# Antibody variants against a nuclear transport factor 2 family protein

The target, a nuclear transport factor 2 family protein from a Deltaproteobacteria bacterium: MSQLSSDDRHAIGELLARYCFAIDHGRWSEFGAFFTEGCTLDFGKLMGTFTGQEGIARFAETLKASGVFMRHYTTNVVIRGDGGDGDGAHAESYVLAMTGAPGNLSQTTGRYEDDLVKIDGRWRIHVRRAVIELPGSER

The starting antibody Fv: VH: EVTLKESGPALVKPTQTLTLTCTFSGFPFDFPFIAIGWIRQPPGKALEWLANINQYDIKAYNPSLKNRLTISKDTSKNQVVLTMTNMDPVDTATYYCARALFGTLDVWGQGTMVTVSS VL: DIQMTQSPSSLSASVGDRVTITCLASEDIYLLLAWYQQKPGKAPKLLIYAADELESGVPSRFSGSGSGTDYTLTISSLQPEDFATYYCQQGKTWTLTFGGGTKVEIK

Modelled complex:
Amino acid sequence: MSQLSSDDRHAIGELLARYCFAIDHGRWSEFGAFFTEGCTLDFGKLMGTFTGQEGIARFAETLKASGVFMRHYTTNVVIRGDGGDGDGAHAESYVLAMTGAPGNLSQTTGRYEDDLVKIDGRWRIHVRRAVIELPGSER
Amino acid sequence: EVTLKESGPALVKPTQTLTLTCTFSGFPFDFPFIAIGWIRQPPGKALEWLANINQYDIKAYNPSLKNRLTISKDTSKNQVVLTMTNMDPVDTATYYCARALFGTLDVWGQGTMVTVSS
Amino acid sequence: DIQMTQSPSSLSASVGDRVTITCLASEDIYLLLAWYQQKPGKAPKLLIYAADELESGVPSRFSGSGSGTDYTLTISSLQPEDFATYYCQQGKTWTLTFGGGTKVEIK
Repeated sequence: MSQLSSDDRHAIGELLARYCFAIDHGRWSEFGAFFTEGCTLDFGKLMGTFTGQEGIARFAETLKASGVFMRHYTTNVVIRGDGGDGDGAHAESYVLAMTGAPGNLSQTTGRYEDDLVKIDGRWRIHVRRAVIELPGSER
Repeated sequence: EVTLKESGPALVKPTQTLTLTCTFSGFPFDFPFIAIGWIRQPPGKALEWLANINQYDIKAYNPSLKNRLTISKDTSKNQVVLTMTNMDPVDTATYYCARALFGTLDVWGQGTMVTVSS
Repeated sequence: DIQMTQSPSSLSASVGDRVTITCLASEDIYLLLAWYQQKPGKAPKLLIYAADELESGVPSRFSGSGSGTDYTLTISSLQPEDFATYYCQQGKTWTLTFGGGTKVEIK
């Protein structure tokens, strides 16, 4: 199986961090560029699935419509090659989300499982599967 | 099973304040993209959204009725309360509470009819 | 505030007919549109969310389509239980708004 370079690992790590900043600070004009054309963003039964660039736009508008203050911290990122020609990777990570309003913040933990591809020298998310772990609802 | 049930007076006199309670169960209200909302429907008329509230007390109100509406919650009782001041016969309607998930009203209560007359 | 213009306000149709209902938003709502069915004396029931996603348990003869400001609900072959009033609703903003409704009546 091919191994990812140190530069590839760094670029993937930055991509996952930029995803968080885009959501948290409303940088929606750059958000679609983090994903492939045929992408899937899967948040399970509670949030549903968002497919392709049109789905990514809907995800962005859904979060904007909520009015909820958010800060996402992606940590414990484990990256590995997918056994292809070096343009594919899989990542798993934790996410800690601080959500709410000033003076009233909650914590939500979750996990990401990501399939990533490198296209024209740039890494993109092809599939992101999220498992959101709500307090008292370990499902 | 997700359930919501409306309660409150069936008859209100003009100028009085209406207080409606929605009691809900079967889902965690601590998910940030869930809200509880109120919708009304005068007899033979269209649905009209009134207000939403989430776990963080983030509230939204119908702009045309904002001066008359207050929404609040009591999480210890799984209740959301709508107060509407200065009731008028034109406010006669069925009042529903519903769960909003990402802006979609996916589960509705059965509704409660409120008549405003002298 | 986002206005939703629903048309027609009523229509008459026979069992087996194809029925189309249109909903126009005053601005782009990015597929954040839901369709509801309401029978007399009953609460509305969610049929479609995200413009084209069927809610669990909804028959496949119901379909949604559209993008931007223009959205459509289609019933491919009308059944006796489908005679009801249908509402669209935008969820793009904090202040939800409904269309005026379309009453589907038996011819």

The site includes a helical stretch of the target from E54 to S66, loop residues such as L46, M47 and V68, and a strand-and-loop region around T99. Antibody residues are always marked heavy or light, and unmarked residues belong to the target. Numbering is sequential along each chain. All structures and outcomes here come from computational predictions of the interface, not from measurements.

1. Problem: Heavy Y56, in CDR-H2, hydrogen-bonds to T99 and lies against T99, G100 and S106. What does heavy Y56D do?

Solution: Predicted affinity is far lower, and the antibody can no longer be placed reliably on the target. A short, charged aspartate probably cannot cover the surface that the ring does or reach the same hydrogen-bond partner.

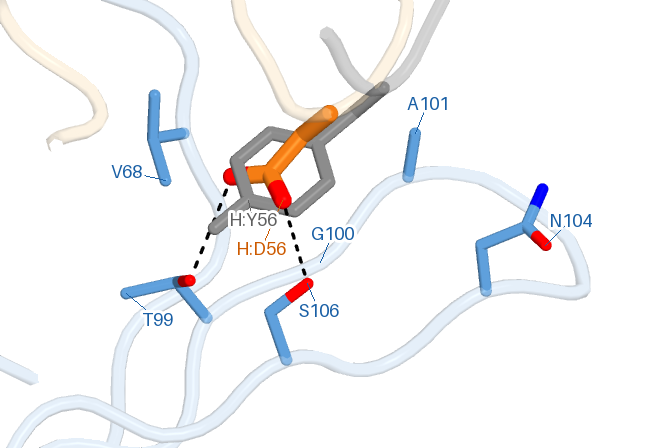
Heavy Y56D near T99, G100 and S106, with the old side chain gray, the new one orange and target residues blue. These views use one predicted model apiece and draw its polar contacts as dashes; the text goes by what most predictions agree on, which may be fewer bonds.

2. Problem: Light K92, in CDR-L3, only grazes E61 and A65. How does light K92R fare?

Solution: The calculation favors it, and the replacement is kept. Arginine forms a salt bridge with E61, and heavy Y56 gains a hydrogen bond to the T99 backbone. The longer reach toward E61 seems to outweigh sitting close to the positive K64.

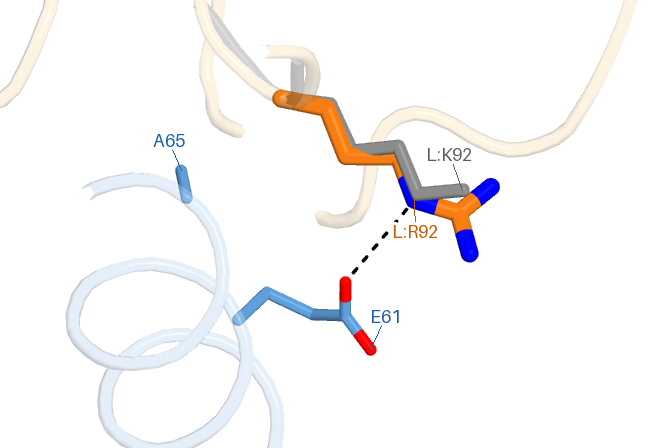
Light K92R with E61 and A65.

3. Problem: Heavy I58, in CDR-H2, rests on V68 and A101. What follows from heavy I58F?

Solution: The variant is strongly disfavored against the best design so far, and its modelled binding position is uncertain. Both side chains are hydrophobic, so the ring's size or shape is the likely difficulty.

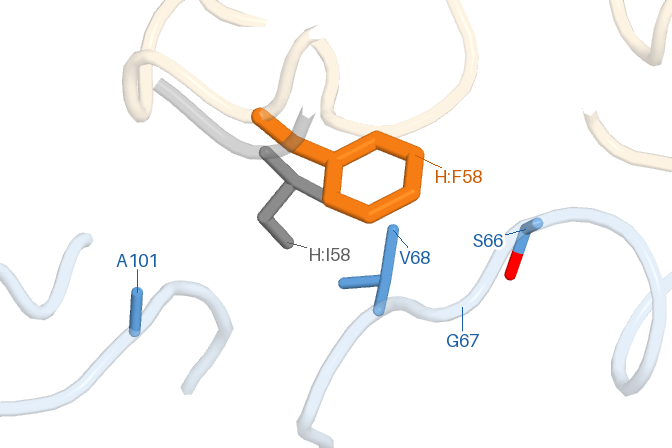
Heavy I58F beside V68 and A101.

4. Problem: Heavy F31, in CDR-H1, contacts L46 and L134. What happens when heavy F31Y adds a hydroxyl?

Solution: Predicted affinity is essentially unchanged, and phenylalanine stays. Tyrosine keeps the L46 contact without the one to L134, suggesting that a ring against L46 does most of the work.

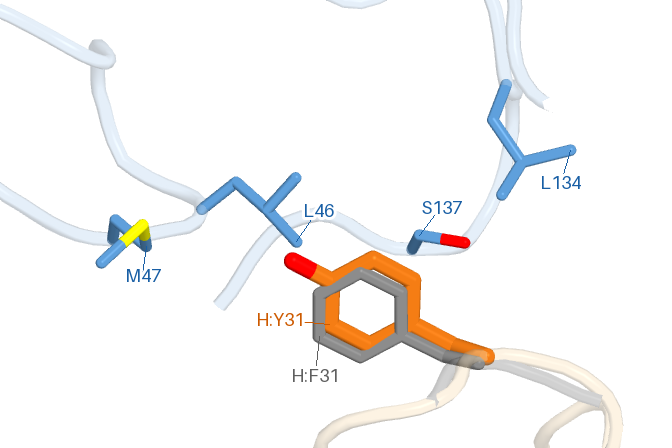
Heavy F31Y among L46, M47 and L134.

5. Problem: Heavy F33, also in CDR-H1, sits against L63 and S66. How does the complex respond to heavy F33N?

Solution: The replacement is predicted to destabilize it greatly, and no dependable bound arrangement emerges. A small polar amide is probably a poor substitute for a ring beside the hydrophobic L63.

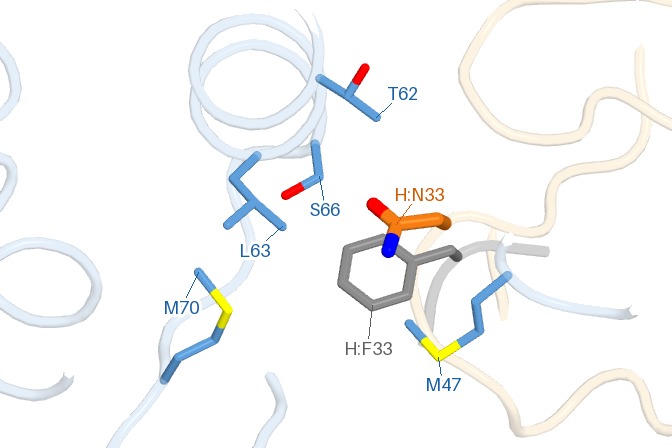
Heavy F33N with M47, L63, S66 and M70.

6. Problem: Light L31, in CDR-L1, touches E54 and R58. What is the effect of light L31W?

Solution: Predicted affinity falls sharply. Tryptophan meets A57 and R58, light D52 gains a salt bridge with R58, and heavy F33 reaches V68 and M70. However, heavy Y56 loses a hydrogen bond to S106, heavy I58 leaves V68, and light A50 leaves R58. The bulky ring may shift how the whole antibody sits.

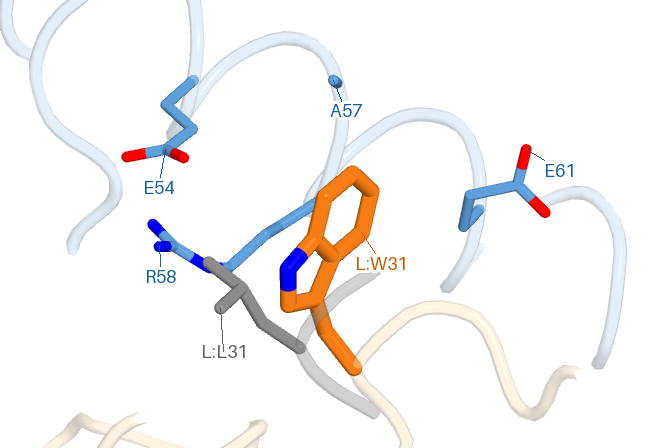
Light L31W near E54, A57 and R58.

7. Problem: Heavy F31 still lies on L46 and L134. What comes of making it aliphatic with heavy F31L?

Solution: This variant is disfavored. Leucine retains L134 but loses L46, while light W94 gains a hydrogen bond to the S66 backbone. Together with the tyrosine variant, this points to L46 as the more valuable partner.

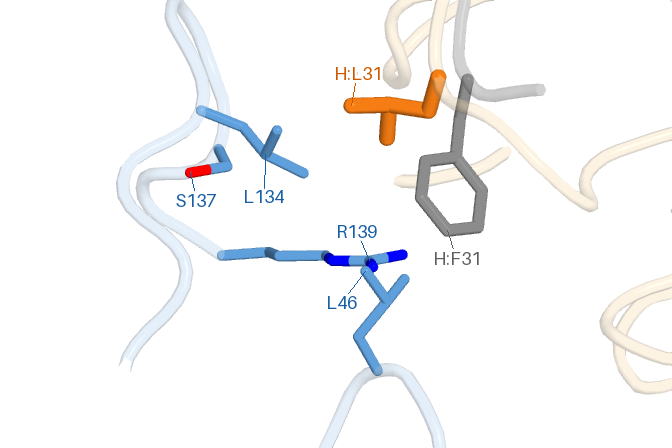
Heavy F31L with L46 and L134.

8. Problem: Light L31 contacts both the acidic E54 and the basic R58. How does light L31R compare?

Solution: Predicted affinity is lower. Arginine brings its positive charge close to R58 and forms no salt bridge with E54. Repulsion plausibly outweighs the new contacts of heavy P32 with V68 and heavy F33 with M70.

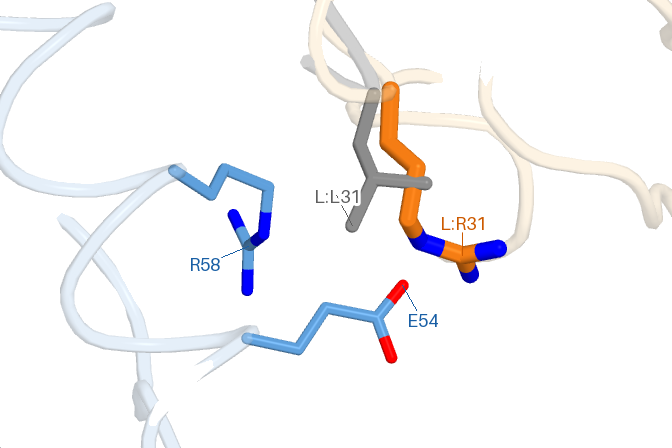
Light L31R beside E54 and R58.

9. Problem: Heavy P32, in CDR-H1, leans on T99. What does the calculation make of heavy P32S?

Solution: It strongly disfavors the replacement. Yet serine touches V68 and hydrogen-bonds to T99 and the G100 backbone, and heavy F33 gains M70. These contacts do not explain the result; proline's rigid ring may be holding the loop in a useful shape.

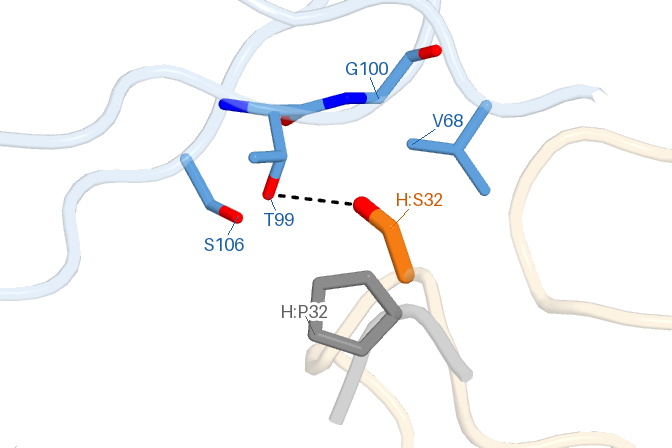
Heavy P32S among V68, T99 and G100.

10. Problem: Heavy F102, in CDR-H3, packs against M47 and T62. Where does heavy F102P lead?

Solution: Predicted affinity is much higher, and the replacement joins light K92R in the best design so far. Proline keeps only T62, while heavy F31 and heavy F33 now reach M47. Heavy F31 gives up L134, and light L31 gives up R58. Removing the large ring may let CDR-H1 close on M47, and proline may also steady CDR-H3.

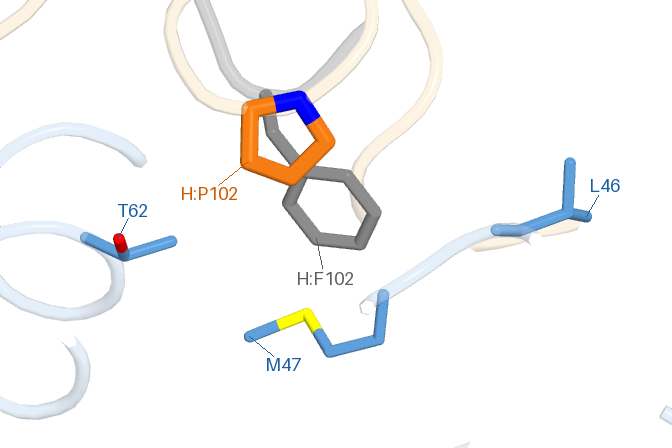
Heavy F102P with L46, M47 and T62.

11. Problem: Light W94, in CDR-L3, covers A65 and S66 and hydrogen-bonds to the A65 backbone. What changes with light W94Y?

Solution: The replacement is predicted to destabilize the complex. Tyrosine merely brushes A65, and the hydrogen bond is gone. The indole apparently combines a broad face and a well-placed NH in a way that tyrosine cannot match.

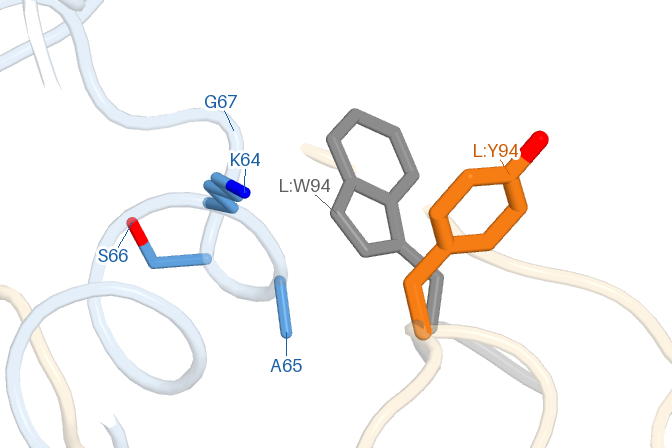
Light W94Y near A65, S66 and G67.

12. Problem: Heavy I34, in CDR-H1, contacts L46. How does heavy I34M turn out?

Solution: It is predicted to stabilize the complex and is carried forward. Methionine hardly reaches L46, so direct contacts do not account for the gain. Its flexible, unbranched chain might fit better within the antibody.

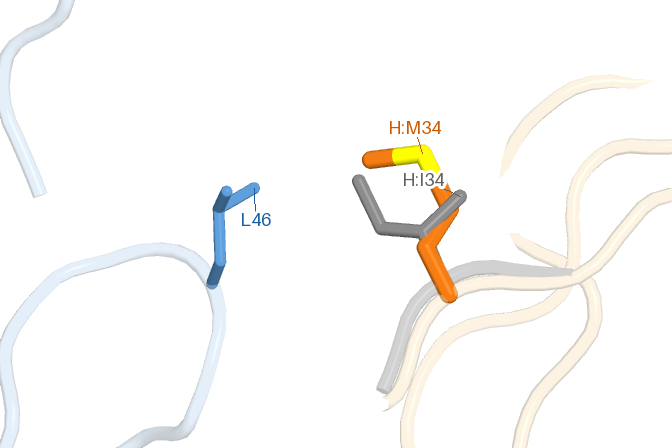
Heavy I34M beside L46.

13. Problem: Light Y30, in CDR-L1, lies against E61. What results from light Y30A?

Solution: Predicted affinity is far lower. Alanine still touches E61, and heavy M34 gains packing with L46, so the contacts leave the loss unexplained. A methyl group presumably buries much less of the helix than a ring does.

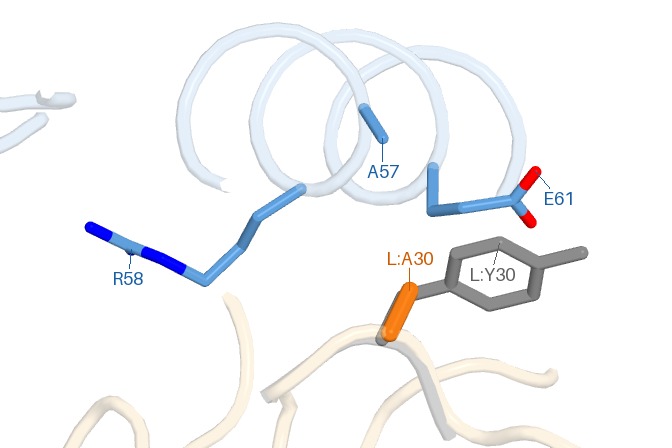
Light Y30A with A57, R58 and E61.

14. Problem: Heavy P102 rests on T62. What does heavy P102E bring?

Solution: The calculation disfavors it, and proline stays. Glutamate touches both M47 and T62, heavy Y56 trades packing on S106 for V68, and heavy L101 loses L46. Like phenylalanine, glutamate may crowd M47 and leave the loop less constrained, and it also puts a charge beside a hydrophobic patch.

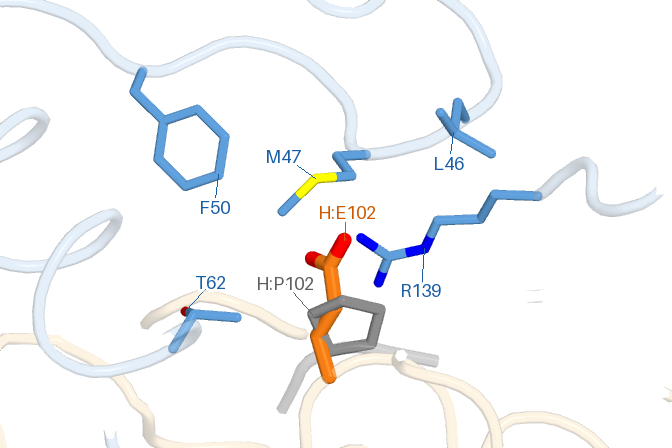
Heavy P102E near L46, M47 and T62.

The best design overall combines heavy I34M/F102P with light K92R. Its predicted affinity is far higher than that of the start, and its interface is modelled with confidence.

Its sequence: VH: EVTLKESGPALVKPTQTLTLTCTFSGFPFDFPFMAIGWIRQPPGKALEWLANINQYDIKAYNPSLKNRLTISKDTSKNQVVLTMTNMDPVDTATYYCARALPGTLDVWGQGTMVTVSS VL: DIQMTQSPSSLSASVGDRVTITCLASEDIYLLLAWYQQKPGKAPKLLIYAADELESGVPSRFSGSGSGTDYTLTISSLQPEDFATYYCQQGRTWTLTFGGGTKVEIK

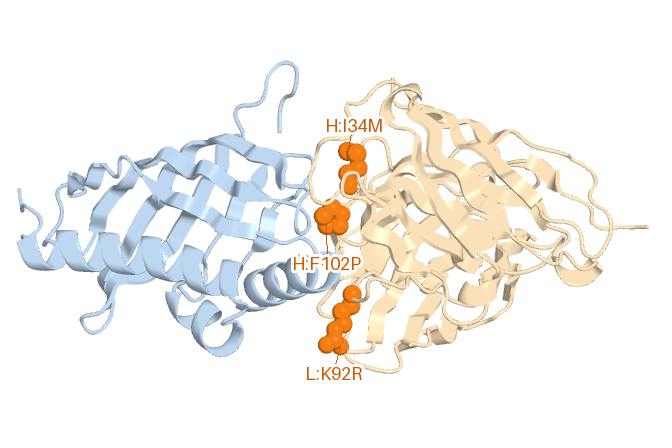
The final complex, with the target pale blue, the antibody pale orange, and the side chains of heavy I34M/F102P and light K92R as orange spheres.

What does this target want from a binder? In the heavy chain, the predictions favor aromatic rings at heavy 31 and heavy 33 over the hydrophobic surface of L46, M47, L63 and M70. They also favor tyrosine at heavy 56, bonding to T99 and S106, and isoleucine at heavy 58 against V68 and A101. Proline is preferred at heavy 32 and heavy 102, and methionine at heavy 34, possibly for their effects on loop shape.

Along the target's helix, the predictions favor arginine at light 92 to pair with E61, tyrosine at light 30 to cover it, leucine at light 31 beside E54, and tryptophan at light 94 near A65.

They disfavor trading the rings at heavy 33, heavy 56 or light 30 for small side chains, adding bulk at heavy 58 or light 31, and placing a positive charge next to R58 or glutamate at heavy 102. Extra hydrogen bonds alone are no assurance of higher predicted affinity.